# Exploring a nanobody's interface, swap by swap

The target was a bacterial ribosomal subunit interface protein.

Target sequence: MIIQFNTGDVTFFEEDQQYFEKRLQGITKYLGKHAGDEDSVRIEVKLSKDKHHSGDKFHGKLYMTSPHGGKFMAEADNEDIKGLADKLKKSLREQVIKFNETH

Starting nanobody, numbered sequentially along the chain: DVQLVESGGGLVQPGGSLRLSCAASGFTFSNYFMGWFRQAPGKEREFIGSIVPEGDFTFYAVSEKGRFTISRDNSKNTLYLQMNSLRPEDTAVYYCAADQIKEGSIDWDYWGQGTLVTVSS

Here is the predicted structure of the unmutated complex.
């Protein structure tokens, strides 16, 4: 699994990247037979500063593509980067589990 | 109604290059995930790659190994596939596809009719 980050104007430290990678690393087990070879699943994470009146600081959008044309998108807001990673993982995991049940 | 129309296919010698286009109409192009597929005679349809709605990230099937480039121009509602170092094994009908991702899926909502690429000496 290969993960690419587009951080825009968000300050994004190496430990933030490592946290995202750790949280997302298990997603391929939920894809099962759809994961393909180890490096065939790709994830892009896009970060931006969020100025909603709700107080959330960061916006994240995630795209995942599997080797046979499977495609997934998750989107979330959070006050910090680690909480954002947790929300994006939760959303992505739910979608992948549902996908695997229907395919 | 939605239409996806591929063009740019034809006969090319091994080692040559082609640029395929996919003209889209009937939907808000910039909201759609776009993809390229191909189907060689007697084979299943094969995923080539895809590009996110924003156009700034692309995903490629490992089998193409860097010979192909996907891009899009959202101001022209057009998807592109640049194919370089073409080989006889690239002979196939090439399809563009579109999907507005609402939940994870391997299925694509809309498909073009295809354009034939023949690579032969």
């Amino acid at each position: 699994m290969i993960i690419q980050f587009n951080t825009g104007d968000v300050t994004f430290f190496e430990e933030d990247q490592q946290y995202f990678e750790k949280r997302l690393q298990g997603i391929t087990k939920y894809l099962g037979k759809h994961a393909g070879d180890e490096d065939s699943v790709r994830i892009e994470v896009k970060l931006s500063k969020d100025k909603h009146h709700s107080g959330d600081k960061f916006h994240g959008k995630l795209y995942m593509t599997s080797p046979h044309g499977g495609k997934f998108m998750a989107e979330a807001d959070n006050e910090d980067i680690k909480g954002l990673a947790d929300k994006l993982k939760k959303s992505l995991r739910e979608q992948v589990i549902k996908f695997n049940e229907t395919h | 109604d939605v239409q996806l129309v591929e063009s740019g296919g034809g006969l090319v010698q091994p080692g040559g290059s082609l640029r395929l286009s996919c003209a889209a109409s009937g939907f808000t192009f910039s909201n759609y995930f776009m993809g390229w597929f191909r189907q060689a005679p007697g084979k299943e349809r094969e995923f080539i790659g895809s590009i996110v709605p924003e156009g700034d990230f692309t995903f490629y099937a490992v089998s193409e190994k860097g010979r192909f480039t996907i891009s899009r121009d959202n101001s022209k509602n057009t998807l592109y596939l640049q194919m370089n170092s073409l080989r006889p094994e690239d002979t196939a009908v090439y399809y563009c596809a579109a999907d507005q991702i609402k939940e994870g899926s391997i299925d694509w909502d809309y498909w073009g009719q295809g354009t034939l690429v023949t690579v032969s000496s």

All structures and binding effects here came from computation rather than measurement.

## Trial 1: Position 50

Swapping the binder's Ser50 to Leu had essentially no effect on predicted binding. In CDR2, serine had only grazed target Thr65, whereas leucine rested against both Thr65 and Lys71. Binder Phe47 lost its own contact with Thr65, so gains and losses may have canceled. The starting design remained the parent sequence, the base for the next swap.

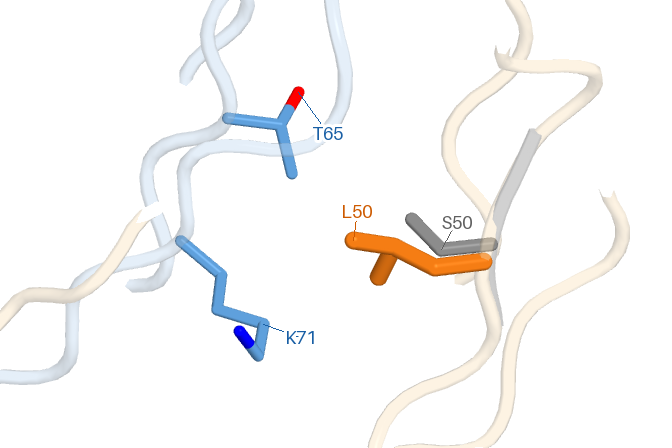
Ser50 to Leu near target Thr65 and Lys71, with the old side chain gray, the new one orange and target residues blue. Here and below, any dashes link polar atoms that lie close in one sampled model; the discussion ignores those that don't recur across predictions.

## Trial 2: Position 57

With Phe57 to Arg, the binder's predicted hold on the target loosened greatly. This CDR2 ring had lain against target Gln4 and Glu44, and the variant could not be placed reliably. Although arginine can pair with glutamate, a flexible, charged side chain was apparently a poor substitute for a flat ring. Phe57 stayed.

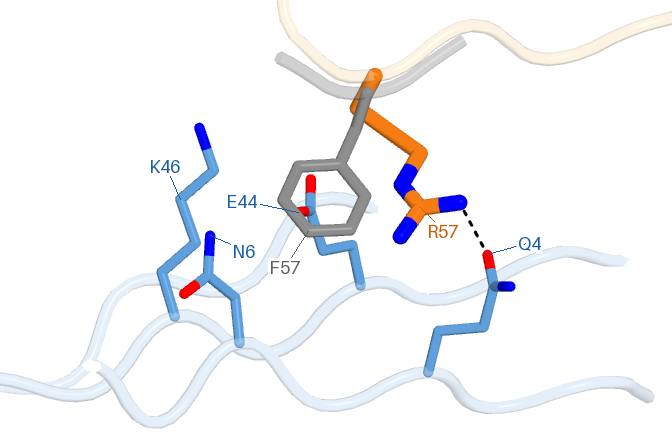
Phe57 to Arg beside target Gln4, Asn6, Glu44 and Lys46.

## Trial 3: Position 56

In the Asp56 to Glu variant, modelled recognition of the target was poorer. The CDR2 aspartate had formed a salt bridge with target Lys46 while lying near the like-charged Glu44. No dependable binding arrangement emerged for the variant. Since the charge was conserved, the extra length was the likely problem, and Asp56 was retained.

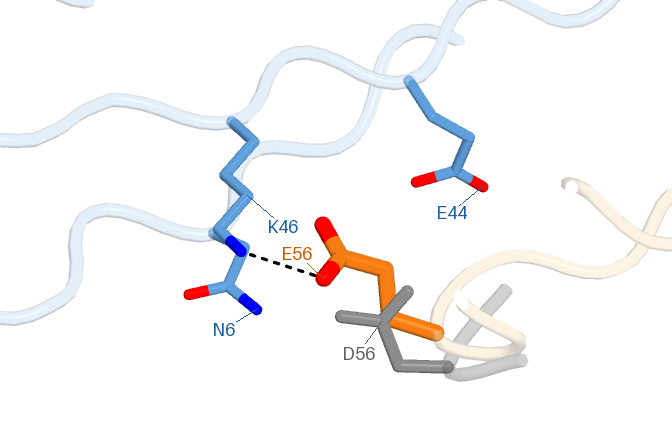
Asp56 to Glu with target Asn6, Glu44 and Lys46.

## Trial 4: Position 59

The prediction flagged Phe59 to Asn as a possible affinity gain. Phenylalanine in CDR2 had leaned on target Arg42, Tyr63 and Thr65. Asparagine still touched Arg42 and Thr65 and added a hydrogen bond to the backbone of target Ser66, while the backbone of binder Thr58 bonded to Arg42. A small amide seemed to suit this polar patch, even though binder Trp108 lost a hydrogen bond. Asn59 entered the parent sequence.

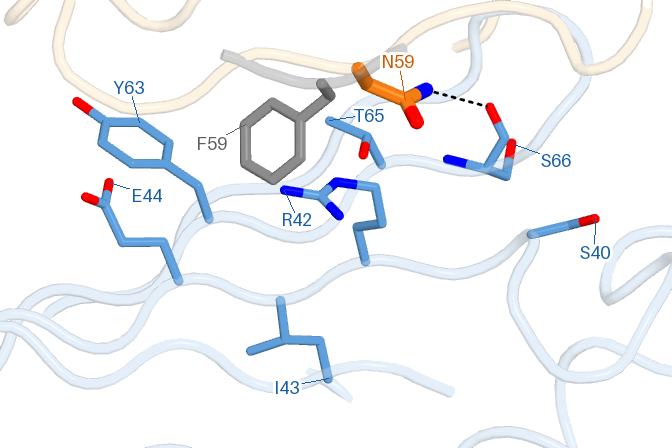
Phe59 to Asn among target Arg42, Tyr63, Thr65 and Ser66.

## Trial 5: Position 54

Glu54 to Tyr weakened predicted binding. The CDR2 glutamate had made a salt bridge with target Lys61 and a hydrogen bond with Tyr63, but tyrosine merely lay against Lys46. Nearby, binder Asp56 lost its links to target Asn6 and Lys46. These lysines probably favored an acidic partner, and the swap was dropped.

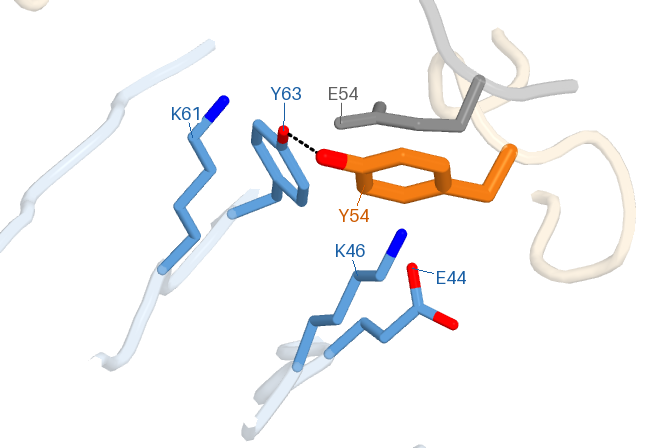
Glu54 to Tyr near target Lys46, Lys61 and Tyr63.

## Trial 6: Position 53

With Pro53 to Leu, the modelled hold on the target loosened. Both residues touched target Tyr63, so the contacts offered no clear explanation. Proline restricts the backbone and may have helped to shape CDR2. The parent sequence kept it.

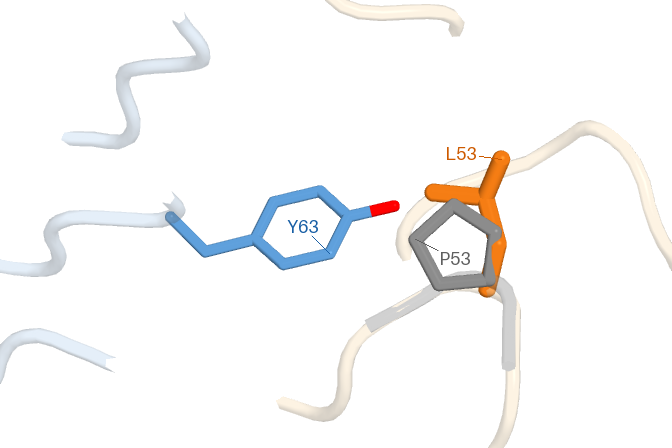
Pro53 to Leu next to target Tyr63.

## Trial 7: Positions 33 and 50

In the variant combining Phe33 to Val with Ser50 to Glu, predicted recognition was far poorer. Phe33 in CDR1 had spanned target Tyr63, Thr65 and Lys71, while Ser50 only brushed Thr65. The variant gave no trustworthy complex. Losing the ring, burying an acid or both could have been responsible, and neither swap was kept.

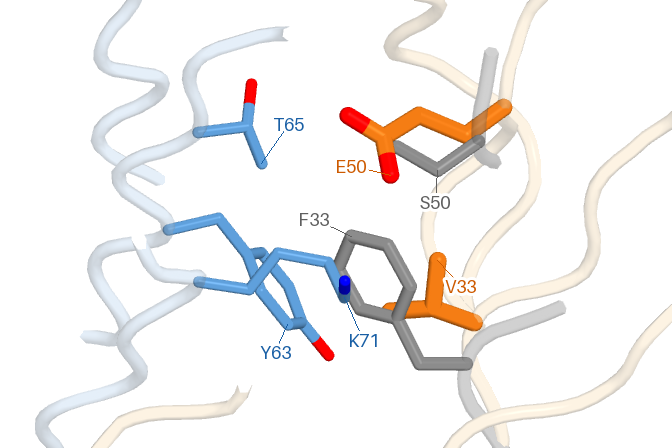
Phe33 to Val and Ser50 to Glu with target Tyr63, Thr65 and Lys71.

## Trial 8: Position 103

Glu103 to Asn was flagged as possibly neutral for computed affinity. The CDR3 glutamate's salt bridge with target Lys98 gave way to glancing contacts with Lys71, Gln95 and Lys98. That bridge apparently contributed little, as is common when water competes for the charges. The parent sequence was unchanged.

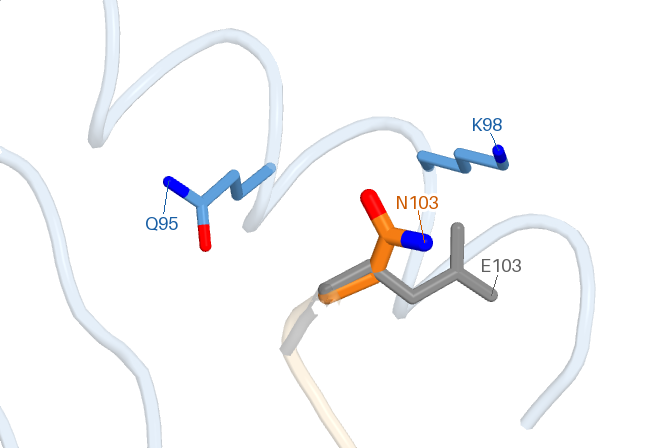
Glu103 to Asn beside target Gln95 and Lys98.

## Trial 9: Positions 105 and 107

Ser105 to Arg together with Asp107 to Thr had no appreciable effect on predicted binding. Both CDR3 positions held target Lys71 through their backbones, before and after. This probably explained the tolerance, even with arginine's positive charge close to that lysine. Neither swap was carried forward.

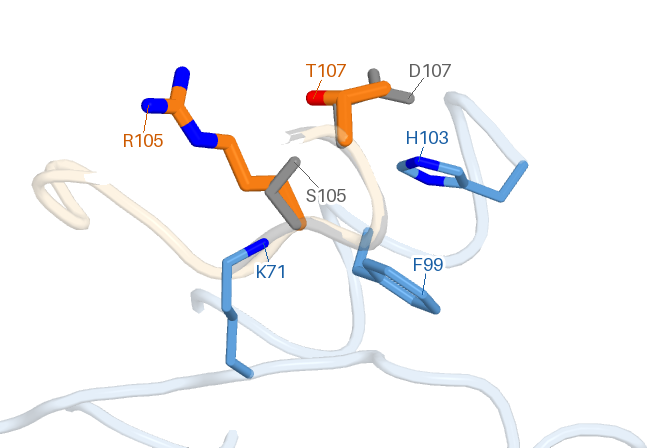
Ser105 to Arg and Asp107 to Thr near target Lys71, Phe99 and His103.

## Trial 10: Positions 104 and 105

With Gly104 to Arg and Ser105 to Arg, the binder's computed hold loosened. Gly104 had made a backbone hydrogen bond to target Gln95, whereas Arg104 found no lasting partner. Position 105 also lost its bond to the backbone of target Lys71. Arg105 had been tolerated in the previous pair, which suggested that this CDR3 stretch needed glycine's flexibility, though the adjacent positive charges might also have mattered. Both swaps were discarded.

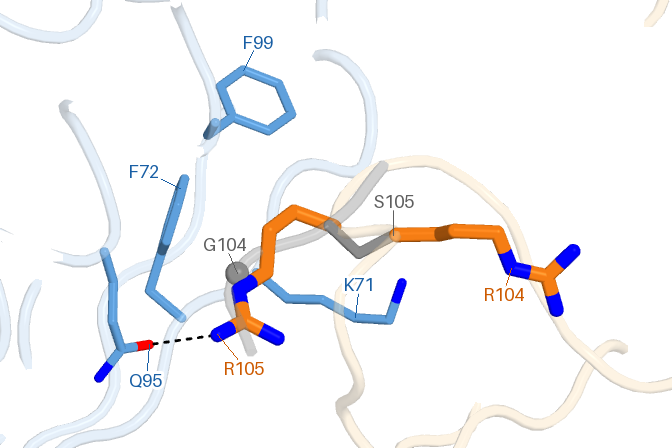
Gly104 to Arg and Ser105 to Arg with target Lys71, Phe72, Gln95 and Phe99.

## Trial 11: Position 53

In the Pro53 to Phe variant, modelled recognition was much poorer. Proline had sat against target Tyr63, and with phenylalanine the binder had no convincing placement. Taken with the leucine result, this suggested that the site preferred a compact, rigid residue. Pro53 remained.

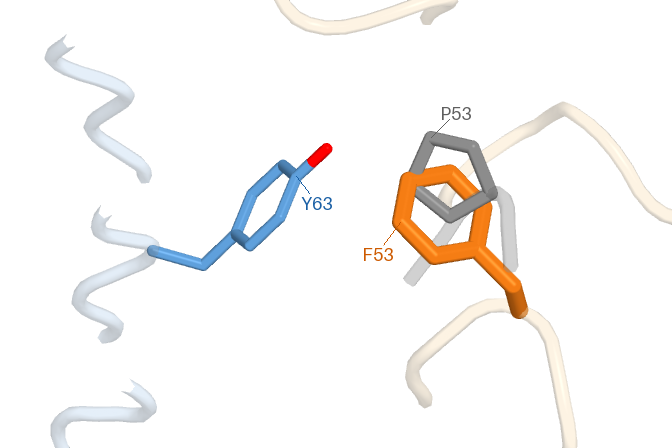
Pro53 to Phe beside target Tyr63.

## Trial 12: Positions 54 and 103

The prediction flagged Glu54 to Asn plus Glu103 to Val as a possible large affinity loss. The swaps removed the acids that had paired with target Lys61 and Lys98, and the resulting complex was too uncertain to interpret. Earlier single swaps made position 54 the likelier cause, but valine at 103 was never tested alone. The parent sequence kept both glutamates.

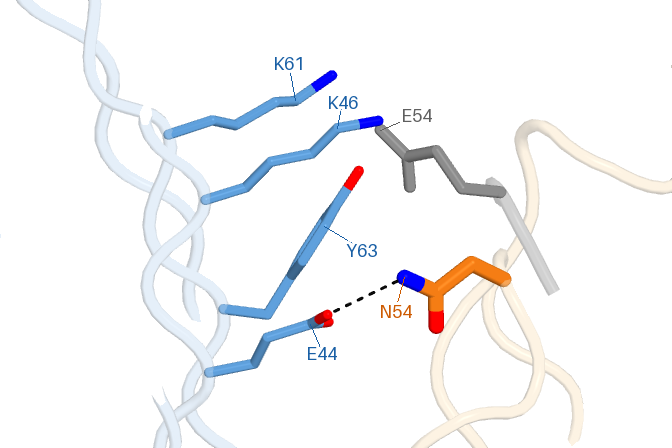
Glu54 to Asn near target Lys46, Lys61 and Tyr63.

## Trial 13: Position 57

Phe57 to Ser weakened computed binding. The ring had covered target Gln4, Arg42, Ile43 and Glu44, while serine instead hydrogen-bonded to Arg42 and Glu44. Those bonds apparently could not repay the loss of broad packing across the target's strands, consistent with the arginine result. Phe57 was retained.

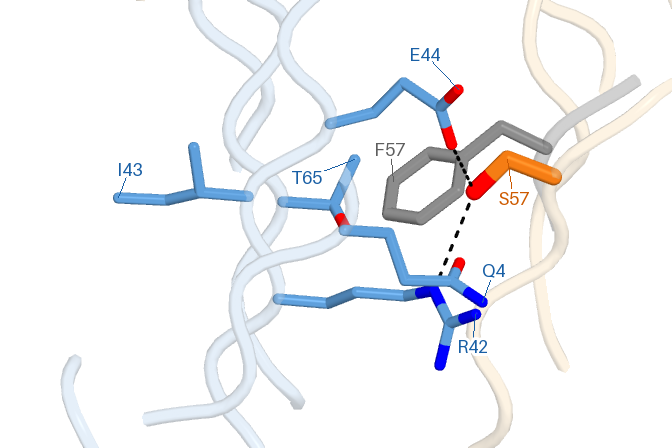
Phe57 to Ser with target Gln4, Arg42, Ile43 and Glu44.

## Trial 14: Positions 104 and 106

With Gly104 to Asp and Ile106 to Gly, the predicted hold loosened sharply. Gly104 had bonded through its backbone to target Gln95, and Ile106 had nestled against target Phe99 and His103. The variant's position on the target was unresolved. Moving the glycine may have reshaped CDR3 while also removing packing, but the effects could not be separated. Neither swap survived.

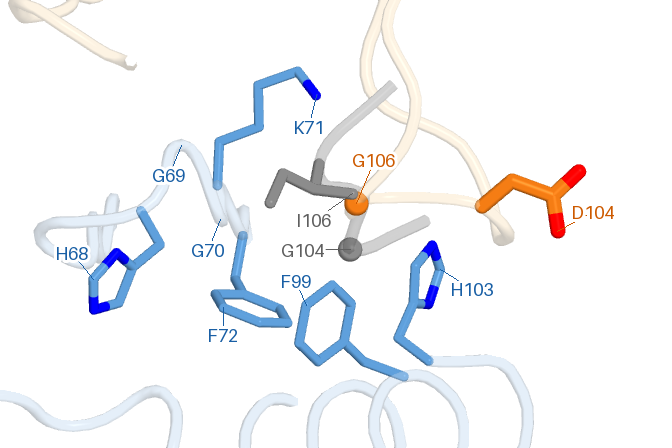
Gly104 to Asp and Ile106 to Gly near target His68, Lys71, Phe99 and His103.

## Trial 15: Position 55

In the Gly55 to Ser variant, predicted recognition was better. Glycine in CDR2 had lacked a stable contact, while serine hydrogen-bonded to target Glu44. Binder Glu54 traded its packing and its bond to target Tyr63 for a salt bridge with Lys46, and binder Asn59 reached the backbone of target Ser40. A small hydroxyl plausibly satisfied the target's acid without crowding the loop. Ser55 joined Asn59 in the parent sequence.

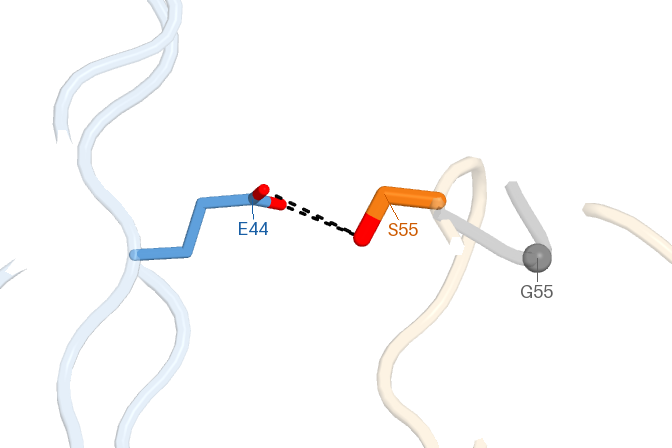
Gly55 to Ser next to target Glu44.

## Trial 16: Positions 101 and 106

Ile101 to Ser with Ile106 to Glu was flagged as a possible gain in computed affinity. Ile101 had rested on target Lys71 and Phe72; serine stayed against Lys71 and bonded to its backbone. Glu106 preserved isoleucine's contacts with target His68 and Phe99, extended to Gly69 and Gly70, and hydrogen-bonded to His34. Binder Ser105 also gained a bond to target Lys71. CDR3 seemed to benefit from polar groups that retained packing, although neither swap could be credited alone. Both entered the parent sequence.

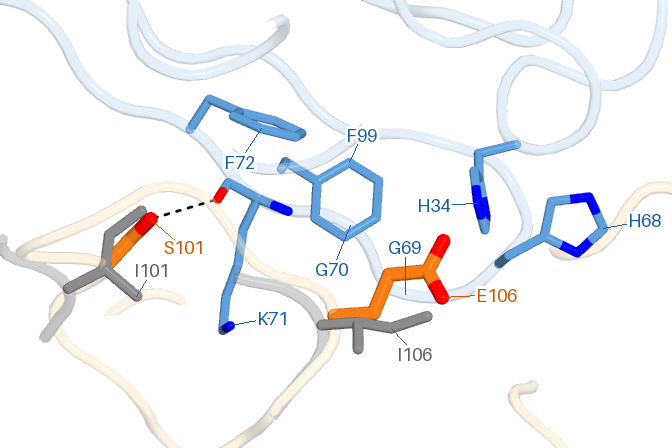
Ile101 to Ser and Ile106 to Glu among target His34, His68, Lys71, Phe72 and Phe99.

## Trial 17: Positions 57 and 101

Phe57 to Asp combined with Ser101 to Trp greatly weakened predicted binding. Aspartate kept none of the ring's contacts, and binder Asn59 lost its hydrogen bonds to target Ser40 and Thr65. Tryptophan maintained the bond to the backbone of target Lys71 and additionally reached Phe72, Met73 and Gln95. Earlier results pointed to the missing Phe57 ring, perhaps compounded by repulsion from target Glu44, but a cost from tryptophan remained possible. The pair was rejected.

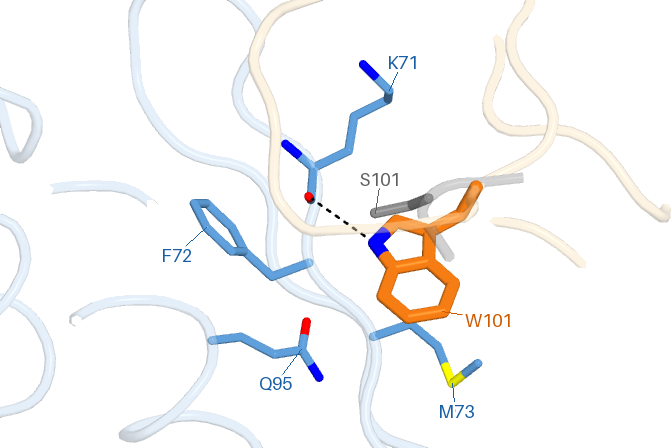
Ser101 to Trp with target Lys71, Phe72, Met73 and Gln95.

## Trial 18: Position 58

With Thr58 to Gly, the modelled hold loosened. Threonine had only skimmed target Arg42, and glycine made a backbone hydrogen bond to it, so the direct contact did not explain the loss. Elsewhere, binder Asn59 and Ser105 lost bonds to target Thr65 and Lys71, respectively. Threonine favors an extended backbone and may have steadied CDR2. It stayed in the parent sequence.

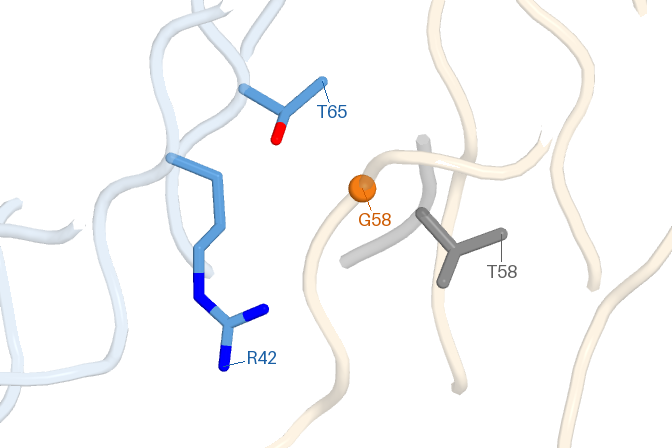
Thr58 to Gly beside target Arg42 and Thr65.

## Trial 19: Positions 53 and 101

In the variant with Pro53 to Ala and Ser101 to Gly, computed recognition was far poorer. Alanine touched target Tyr63 as proline had, while glycine exchanged serine's contacts with target Lys71 for a backbone bond to Met73. These changes hardly accounted for so large a drop. Both swaps free the backbone, so floppier loops were one possible cause. Neither was adopted.

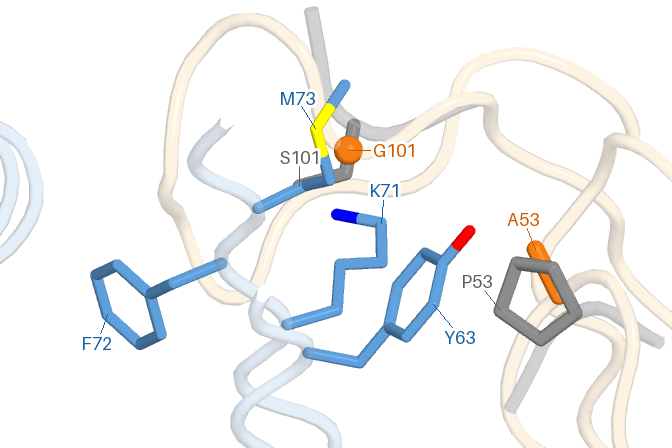
Pro53 to Ala and Ser101 to Gly near target Tyr63, Lys71, Phe72 and Met73.

## The resulting design

The best design carried Gly55 to Ser, Phe59 to Asn, Ile101 to Ser and Ile106 to Glu. Its predicted binding was far better than that of the starting nanobody, with moderate confidence in the modelled interface.

Final sequence: DVQLVESGGGLVQPGGSLRLSCAASGFTFSNYFMGWFRQAPGKEREFIGSIVPESDFTNYAVSEKGRFTISRDNSKNTLYLQMNSLRPEDTAVYYCAADQSKEGSEDWDYWGQGTLVTVSS

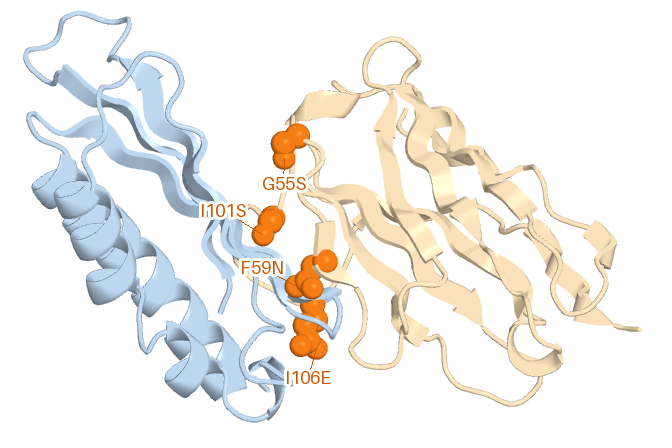
The whole final complex, with the target pale blue, the binder pale orange and the side chains that differ from the start as orange spheres.

## What this target wanted from a binder

Against the target's strands, the predictions favored an aromatic ring at binder position 57 and a compact proline at 53, facing target Tyr63. Binder Phe33 also covered this surface, although its importance was tested only in a pair. Around that packing, they favored acids at 54 and 56 near target Lys46, with the shorter aspartate at 56, a small hydroxyl at 55 for target Glu44, and an amide at 59 that could bond to the target's backbone.

In CDR3, the modelled interface centered on target Lys71, held by binder Asp99, Ser101, Ser105 and Trp108 and by the backbone of 107. Serine at 101 and glutamate at 106 were favored together. Binder positions 103, 105 and 107 appeared more forgiving, each tolerating a replacement in at least one variant.

The predictions argued against removing the ring at 57, enlarging 53, neutralizing 54, lengthening 56 or putting glycine at 58. Paired swaps also cast doubt on replacing Gly104 or introducing glycine at 101 or 106. Overall, they favored adding well-placed hydrogen bonds while preserving the central packing and the residues likely to set the shape of the loops.